# Substitutions in a nanobody against a MalT-like TPR protein

The target is a MalT-like TPR region domain-containing protein from Magnoliopsida.

Target sequence: MQPPTPPLATGAAALSAPPPPTTTQSPSSASTRTAAGRRQLLVSGLLLAATGGARAAAAAGGRGEGALVGYDGPVVTEAERAASAAVSQRVGEAVGLLELGRELQARGEFPEALASFTRVVREYADLALSEYARVGRALVLYEIGDRDESIAEMEDVSIALKGYPEIHAALAAALYADKHAALLAENQFAIATLLDPHYTDLTYVRDTKHWPPSLVASLHDFITLS

Starting nanobody, numbered sequentially along the chain: QLQLVESGGGLVQAGGSMRLSCAASGSSDSYSMGWHRQAPGKQRELVAAIKDDFTYYDDSVKGRFTISRDNTKNTVYLQMNSLKVEDTAVYYCARMSRSNGKLKFYWGQGTQVTVSS

Here is the predicted structure of the unmutated complex.
Amino acid sequence: MQPPTPPLATGAAALSAPPPPTTTQSPSSASTRTAAGRRQLLVSGLLLAATGGARAAAAAGGRGEGALVGYDGPVVTEAERAASAAVSQRVGEAVGLLELGRELQARGEFPEALASFTRVVREYADLALSEYARVGRALVLYEIGDRDESIAEMEDVSIALKGYPEIHAALAAALYADKHAALLAENQFAIATLLDPHYTDLTYVRDTKHWPPSLVASLHDFITLS
Amino acid sequence: QLQLVESGGGLVQAGGSMRLSCAASGSSDSYSMGWHRQAPGKQRELVAAIKDDFTYYDDSVKGRFTISRDNTKNTVYLQMNSLKVEDTAVYYCARMSRSNGKLKFYWGQGTQVTVSS
């Protein structure tokens, strides 16, 4: 049995087959969490673990033993609680800007999308979700900005988000169309499509991923080898 | 029609080695090939891929697994060394082929790899 799907019975579109959820961390669905962003939320969880470490120490002591006055394990102070709230608010602000950039991109409002993504990249660079804002920025720069800058950012993000199919597909299209680097484009596209076969479908990138028209055209040229 | 047949799976002790093979019948117009695996209770993941001389590996297997191909036999291999219990999964051969200007994705039926401690 082809456990995920009958092999090839569903054709190329079965290649959208759910079986390769190799990118289990879909950033578009996990607005607060990316592969690295979930690890940054684990860093926020480290902040919670610092309070939780106080809680684990306090929990080890606090579960009957925490009443012991001589225990000087970490205590959540008002200053620490205020810092934790500020971190949570800051993460919420970054998520909001990322989502706004994506909404603006979907509406074709590229200068405004660029501004929103750029704010995330500049002001929240310490958060892993900023890498997903770099994806959005690179796509928008390809449409309305310097293509060399766009491609350079795609290359950087393809390393930082290795295994994120969207950036590998975008890089493939751009390398083919603008750098005339067909071999490198084929390598990137092989990664993207084995991770997520939807990227062989132009309607997917246009209608679901909301790629700017120039990048859709570049992907079309690459797929047809024109 | 293109069909993919995996072989080489089975039981192996941790630290051991195993080689999987995936032979394709039909068209040899391969674009890229890869190995995926699905462990119990987990989602299927891409383990390794090959296109011409280009290779890709998931970080969890890098340095332990080697993907290779023999174009004269239309076969791709996955050499798995230093196997861990965590490598236990059904391994699926995958292939992207170009036909009439369209890319088509194909799965094999899977082969069980079990690594015992």

Every structure and binding effect described here is computed rather than measured.

## Candidate 1

F54→N + F105→Y underperforms the starting design in silico. In the starting binder, F54 in CDR2 lies against target N187 and I191, while F105 in CDR3 covers target L194 and P197. The candidate cannot be placed reliably, so its contacts are unknown. Both substitutions add polarity, which may suit these largely nonpolar patches poorly.

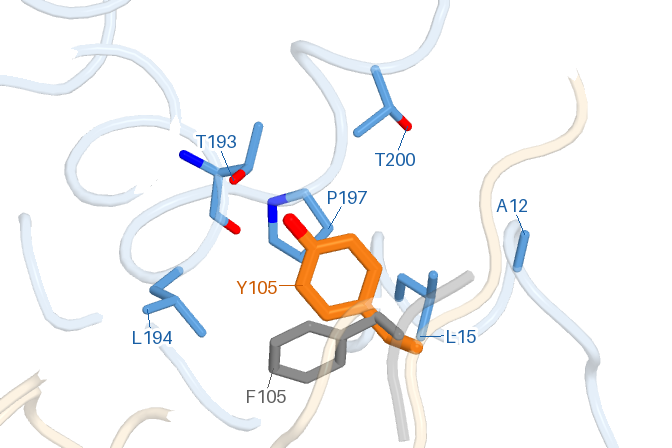
F105→Y overlaid on the earlier pose near target L194 and P197, with the old side chain gray, the new one orange and target residues blue. The close-ups each come from a single predicted structure, whose polar contacts are dashed; the text goes by what most predictions agree on, which may be fewer bonds.

## Candidate 2

A49→M + F54→N + F105→M scores far below the starting design, which remains the incumbent. Two contacting rings disappear, and binder A49, which only grazes target L194, becomes much bulkier. With no dependable pose, lost packing and crowding are both possible causes.

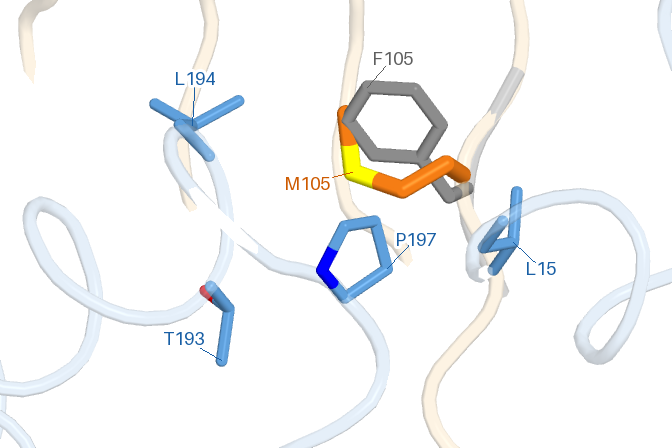
F105→M overlaid on the earlier pose beside target L15, T193, L194 and P197.

## Candidate 3

Y31→F + M33→D + K51→R brings a large predicted gain, and all three substitutions carry forward. In CDR1, Y31 has no consistent contact, whereas F31 settles against target E186, F189 and A190. In CDR2, R51 keeps the lysine's packing against target E186 and A190 and adds a salt bridge to E186. Binder residue 33 only brushes target L194 in either form.

The pose shifts, and binder R98 gives up its hydrogen bond to the backbone of target I223. Shedding a hydroxyl may let the ring occupy a nonpolar spot while arginine pairs with the nearby acid, but no single substitution can be credited.

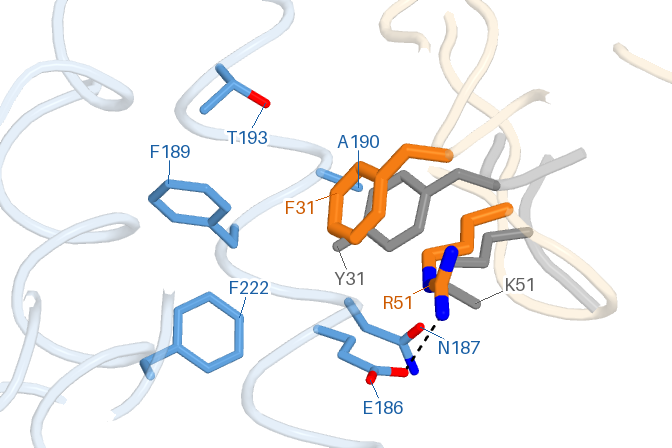
K51→R and Y31→F with target residues including E186, F189 and A190.

## Candidate 4

A49→P + M96→Q + Y106→K is predicted to be strongly deleterious relative to the new incumbent. Binder M96 in CDR3 rests on target T193 and T200, while binder Y106 has no lasting contact. No reliable pose emerges. Glutamine may be too polar to replace methionine, and proline may distort the strand at position 49.

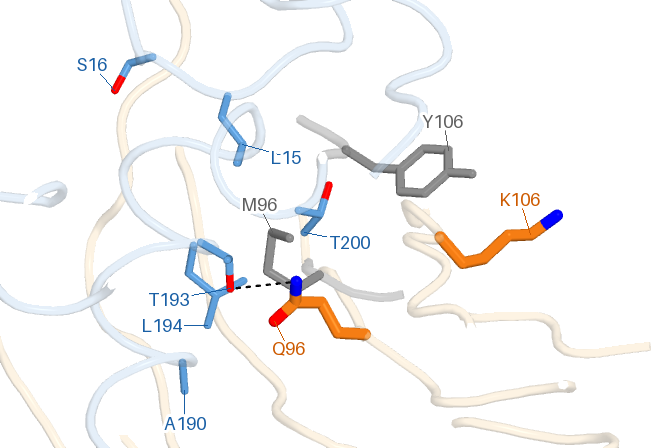
M96→Q and Y106→K with target residues including T193, L194 and T200.

## Candidate 5

M96→L + Y106→N gives a large predicted loss. L96 still meets target T193 but misses T200, and position 106 stays out of contact. In the shifted pose, the binder gains packing against target F222, I223 and L225, while its R51 leaves target A190. Branched leucine may lack methionine's reach, although an indirect effect of N106 is also possible.

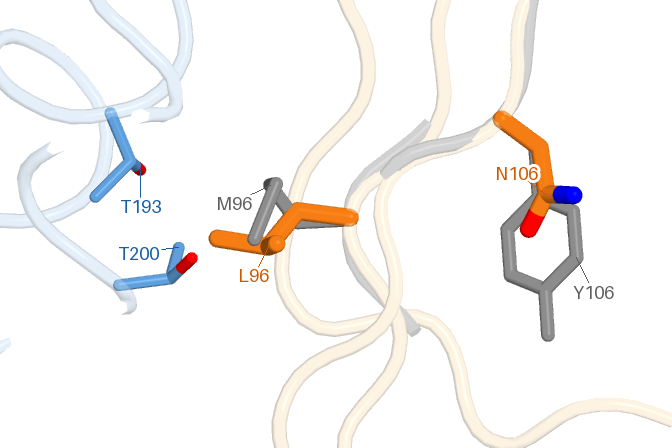
M96→L and Y106→N with target T193 and T200, the earlier binder overlaid on the new pose.

## Candidate 6

R51→F + Y57→D + L103→F scores far below the incumbent. The binder adopts a different pose, where F51 touches target A190 and L194 but cannot form the salt bridge to E186. Binder position 57 loses its backbone hydrogen bond to target K162. F103 keeps the leucine's contacts with target F189 and T200 and adds F222 and I223, which apparently does not compensate for the lost polar interactions.

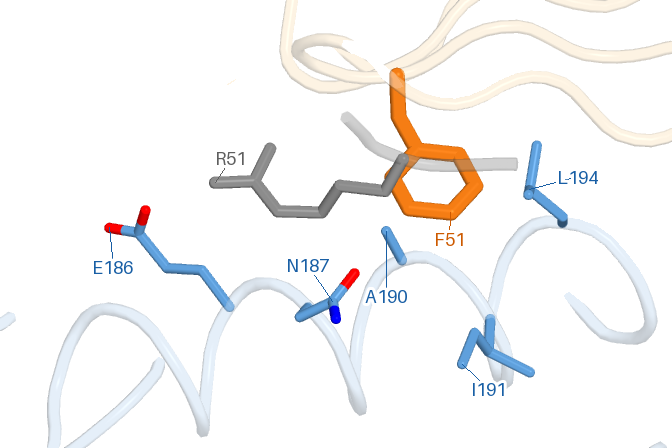
R51→F among target E186, N187, A190, I191 and L194.

## Candidate 7

G34→F + F54→Y underperforms by a wide margin in silico. Binder G34 scarcely reaches target L194, whereas F34 lies against target E186 and N187 in a different pose. Y54 leaves target N187 and I191 and merely skims L183. The bulk at position 34, the hydroxyl at 54 or both may force this rearrangement.

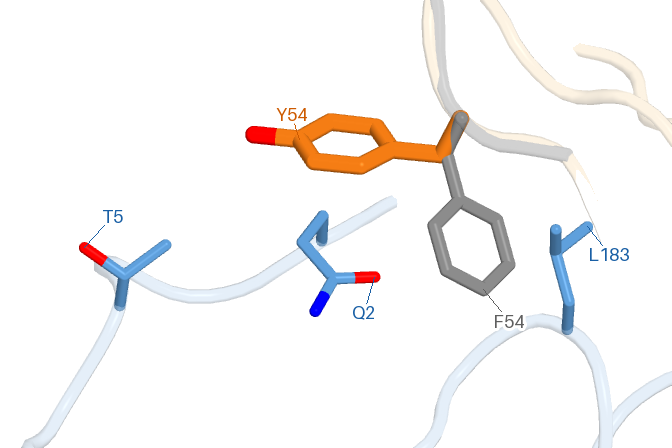
F54→Y with target Q2, T5 and L183, the earlier binder overlaid on the new pose.

## Candidate 8

S32→A + Y56→F outperforms the incumbent in silico and replaces it. As the pose shifts, A32 retains the serine's contact with target A190 and also reaches L194. F56 sits against target K162 and I191 just as the tyrosine does. Each substitution removes a hydroxyl, plausibly improving the match to a mostly hydrophobic helix face, though their separate contributions are unknown.

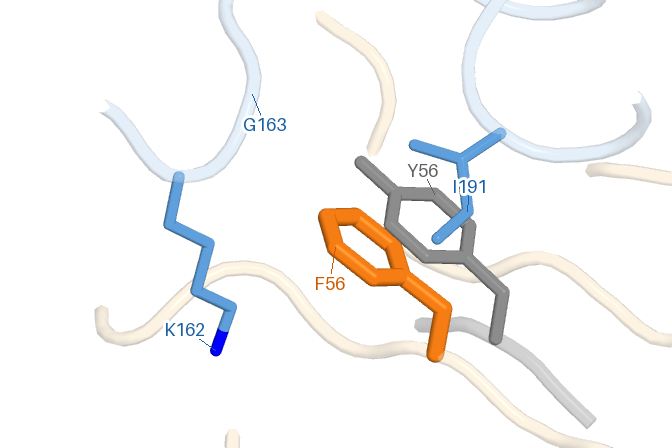
Y56→F beside target K162, G163 and I191.

## Candidate 9

S28→Y + D52→G + S99→I is predicted to be neutral and is not kept. The pose moves, but none of these binder positions engages the target consistently before or after, which may explain why such different side chains are tolerated.

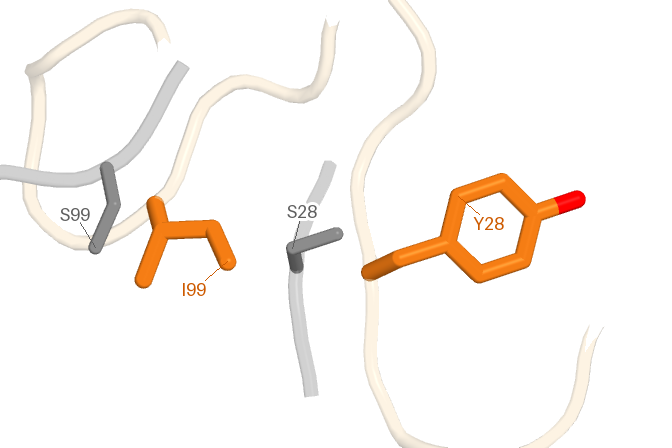
S28→Y and S99→I, with no target residue near enough to draw.

## Candidate 10

F31→L + Y57→F + F105→T produces a large predicted loss. It removes the binder rings covering target F189 and A190 and target L194 and P197, and the resulting pose is uncertain. Smaller side chains may underfill both patches. Binder Y57 makes a backbone hydrogen bond to target K162, which says little about the role of its hydroxyl.

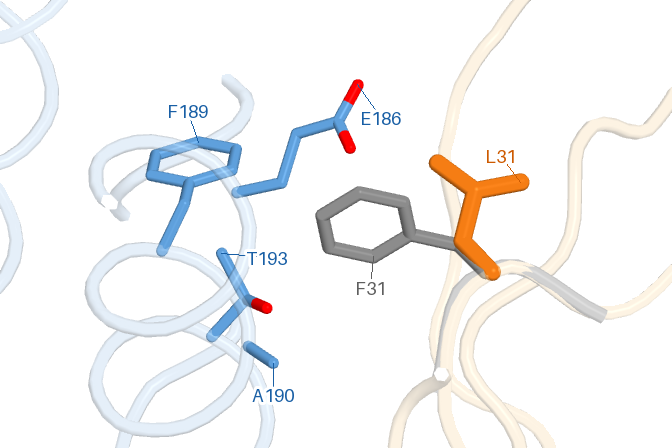
F31→L overlaid on the earlier pose near target E186, F189, A190 and T193.

## Candidate 11

S28→Y + S30→T scores about level with the incumbent, which stays. Neither CDR1 position holds a contact in either design, consistent with this stretch of the loop lying outside the interface.

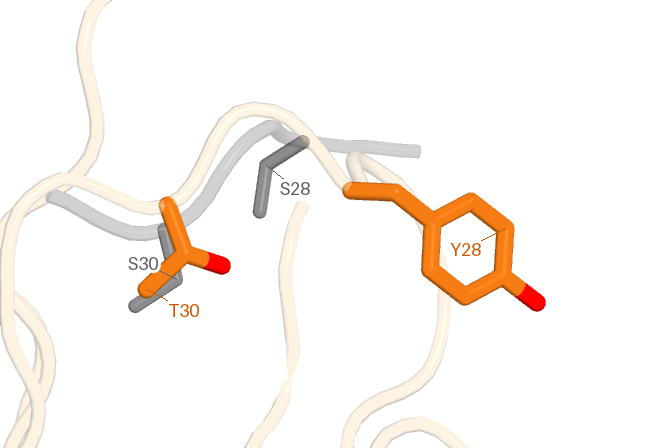
S28→Y and S30→T, with no target residue in drawing range.

## Candidate 12

D33→M + D52→N + M96→G scores below the incumbent. Glycine forfeits the packing against target T193 and T200, although binder F105 picks up T193 as the pose shifts. Binder residue 33 still grazes target L194, and 52 remains unengaged. The missing side chain at 96 is the most visible possible cause.

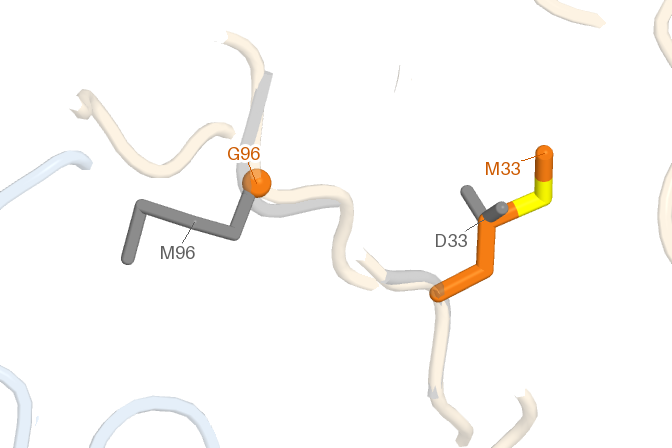
M96→G and D33→M, the earlier binder overlaid on the new pose, with no target residue close enough to show.

## Candidate 13

S97→V + N100→D is predicted to be deleterious. Neither CDR3 position has a stable contact before or after, so direct contacts do not explain the result. The effect may come through a shift in pose: binder A32 loses target L194 and binder R51 loses target A190, while binder R98 reaches target L225 and the I223 backbone.

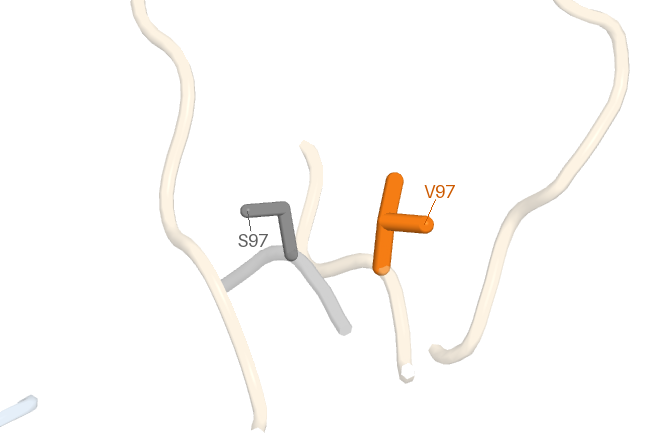
S97→V, with no target residue near enough to appear.

## Candidate 14

F31→K + F56→D + F105→Y falls far below the incumbent in silico. Charges replace the binder rings that meet target F189 and I191, and the ring over target L194 and P197 gains a hydroxyl. Burying these polar groups would probably be costly, but there is no trustworthy pose to confirm it.

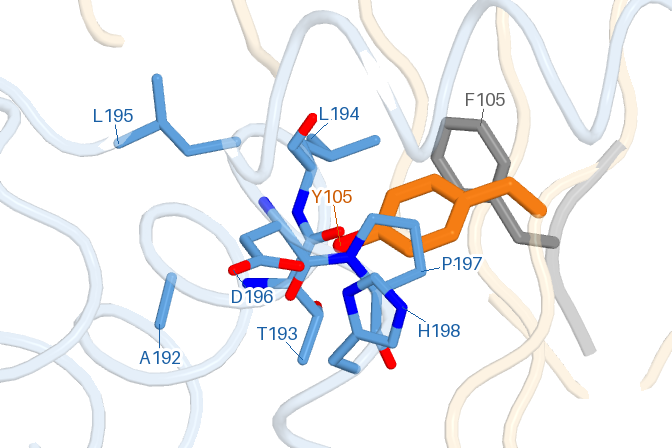
F105→Y overlaid on the earlier pose near target T193, L194 and P197.

## Candidate 15

F54→S + M96→S incurs a large predicted loss. S54 only skims target N187 and S96 only skims target T193, leaving behind the contacts with I191 and T200. The shifted binder gains R98 contacts with target I223 and L225, but target K162 loses both its hydrogen bond with binder Y57 and its salt bridge with binder D59. The serines seem too small to keep the binder seated.

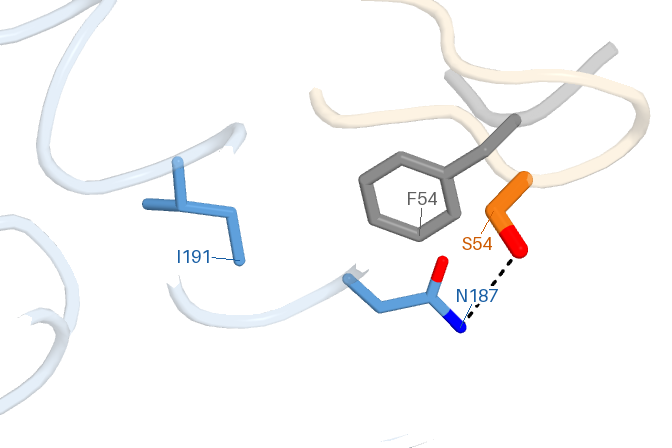
F54→S next to target N187 and I191.

## Candidate 16

D33→M + F56→R + F105→M underperforms heavily in silico. R56 trades target K162 and I191 for L195, M105 trades target L194 and P197 for T193, and residue 33 stays marginal. Binder F31 and A32 lose packing as the pose shifts, and new contacts, including a salt bridge from binder R98 to target E186, do not make up the difference. Repulsion between R56 and target K162 may contribute.

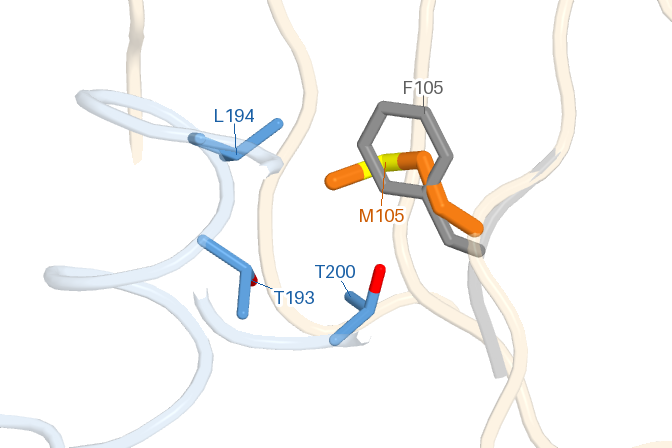
F105→M with target T193, L194 and T200, the earlier binder overlaid on the new pose.

## Candidate 17

D33→M + A49→W + M96→L is predicted to be highly deleterious. The complex cannot be modelled with confidence. Tryptophan may crowd target L194, which alanine only brushes, and leucine may again fall short of target T200.

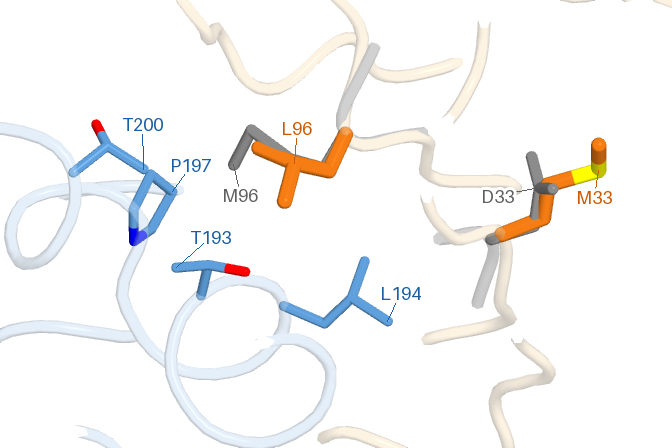
M96→L and D33→M overlaid on the earlier pose near target T193, L194, P197 and T200.

## Final design

The best design is candidate 8, which carries Y31→F + S32→A + M33→D + K51→R + Y56→F. It scores far above the start, and its interface is predicted with confidence.

Final sequence: QLQLVESGGGLVQAGGSMRLSCAASGSSDSFADGWHRQAPGKQRELVAAIRDDFTFYDDSVKGRFTISRDNTKNTVYLQMNSLKVEDTAVYYCARMSRSNGKLKFYWGQGTQVTVSS

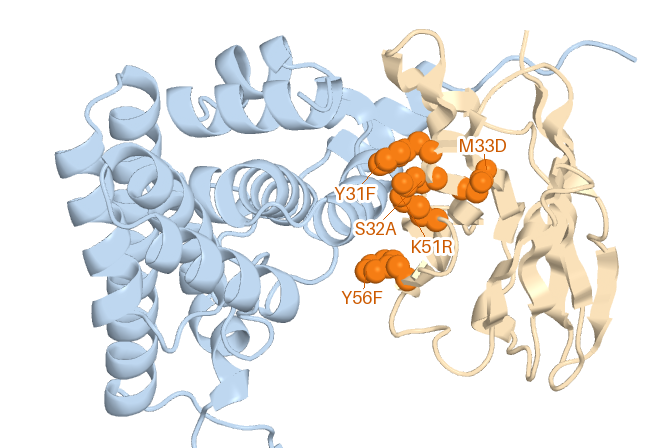
The final complex, with the target pale blue, the binder pale orange and side chains that differ from the start as orange spheres.

## What this target wants

The predictions favor hydrophobic coverage of the target's helical surface from E186 to T200. Phenylalanines at binder positions 31, 54, 56 and 105 supply much of it, with a small alanine at 32, leucine at 103 and a long, flexible methionine at 96 spanning target T193 and T200. In the framework, L46 meets target L194 and L195, and H36 hydrogen-bonds to the L194 backbone.

They also favor complementary charges beside this patch: binder R51 for target E186, and binder D59 for target K162, supported by the backbone hydrogen bond from binder Y57.

Candidates fare worse in silico when they shrink the contacting rings or make them polar, replace M96, R51 or A49, or add bulk at binder position 34. Extra contacts around target F222 to L225 do not rescue them. Binder positions 28, 30, 52 and 99 appear tolerant. Because every candidate combines substitutions, these preferences for individual positions remain inferences.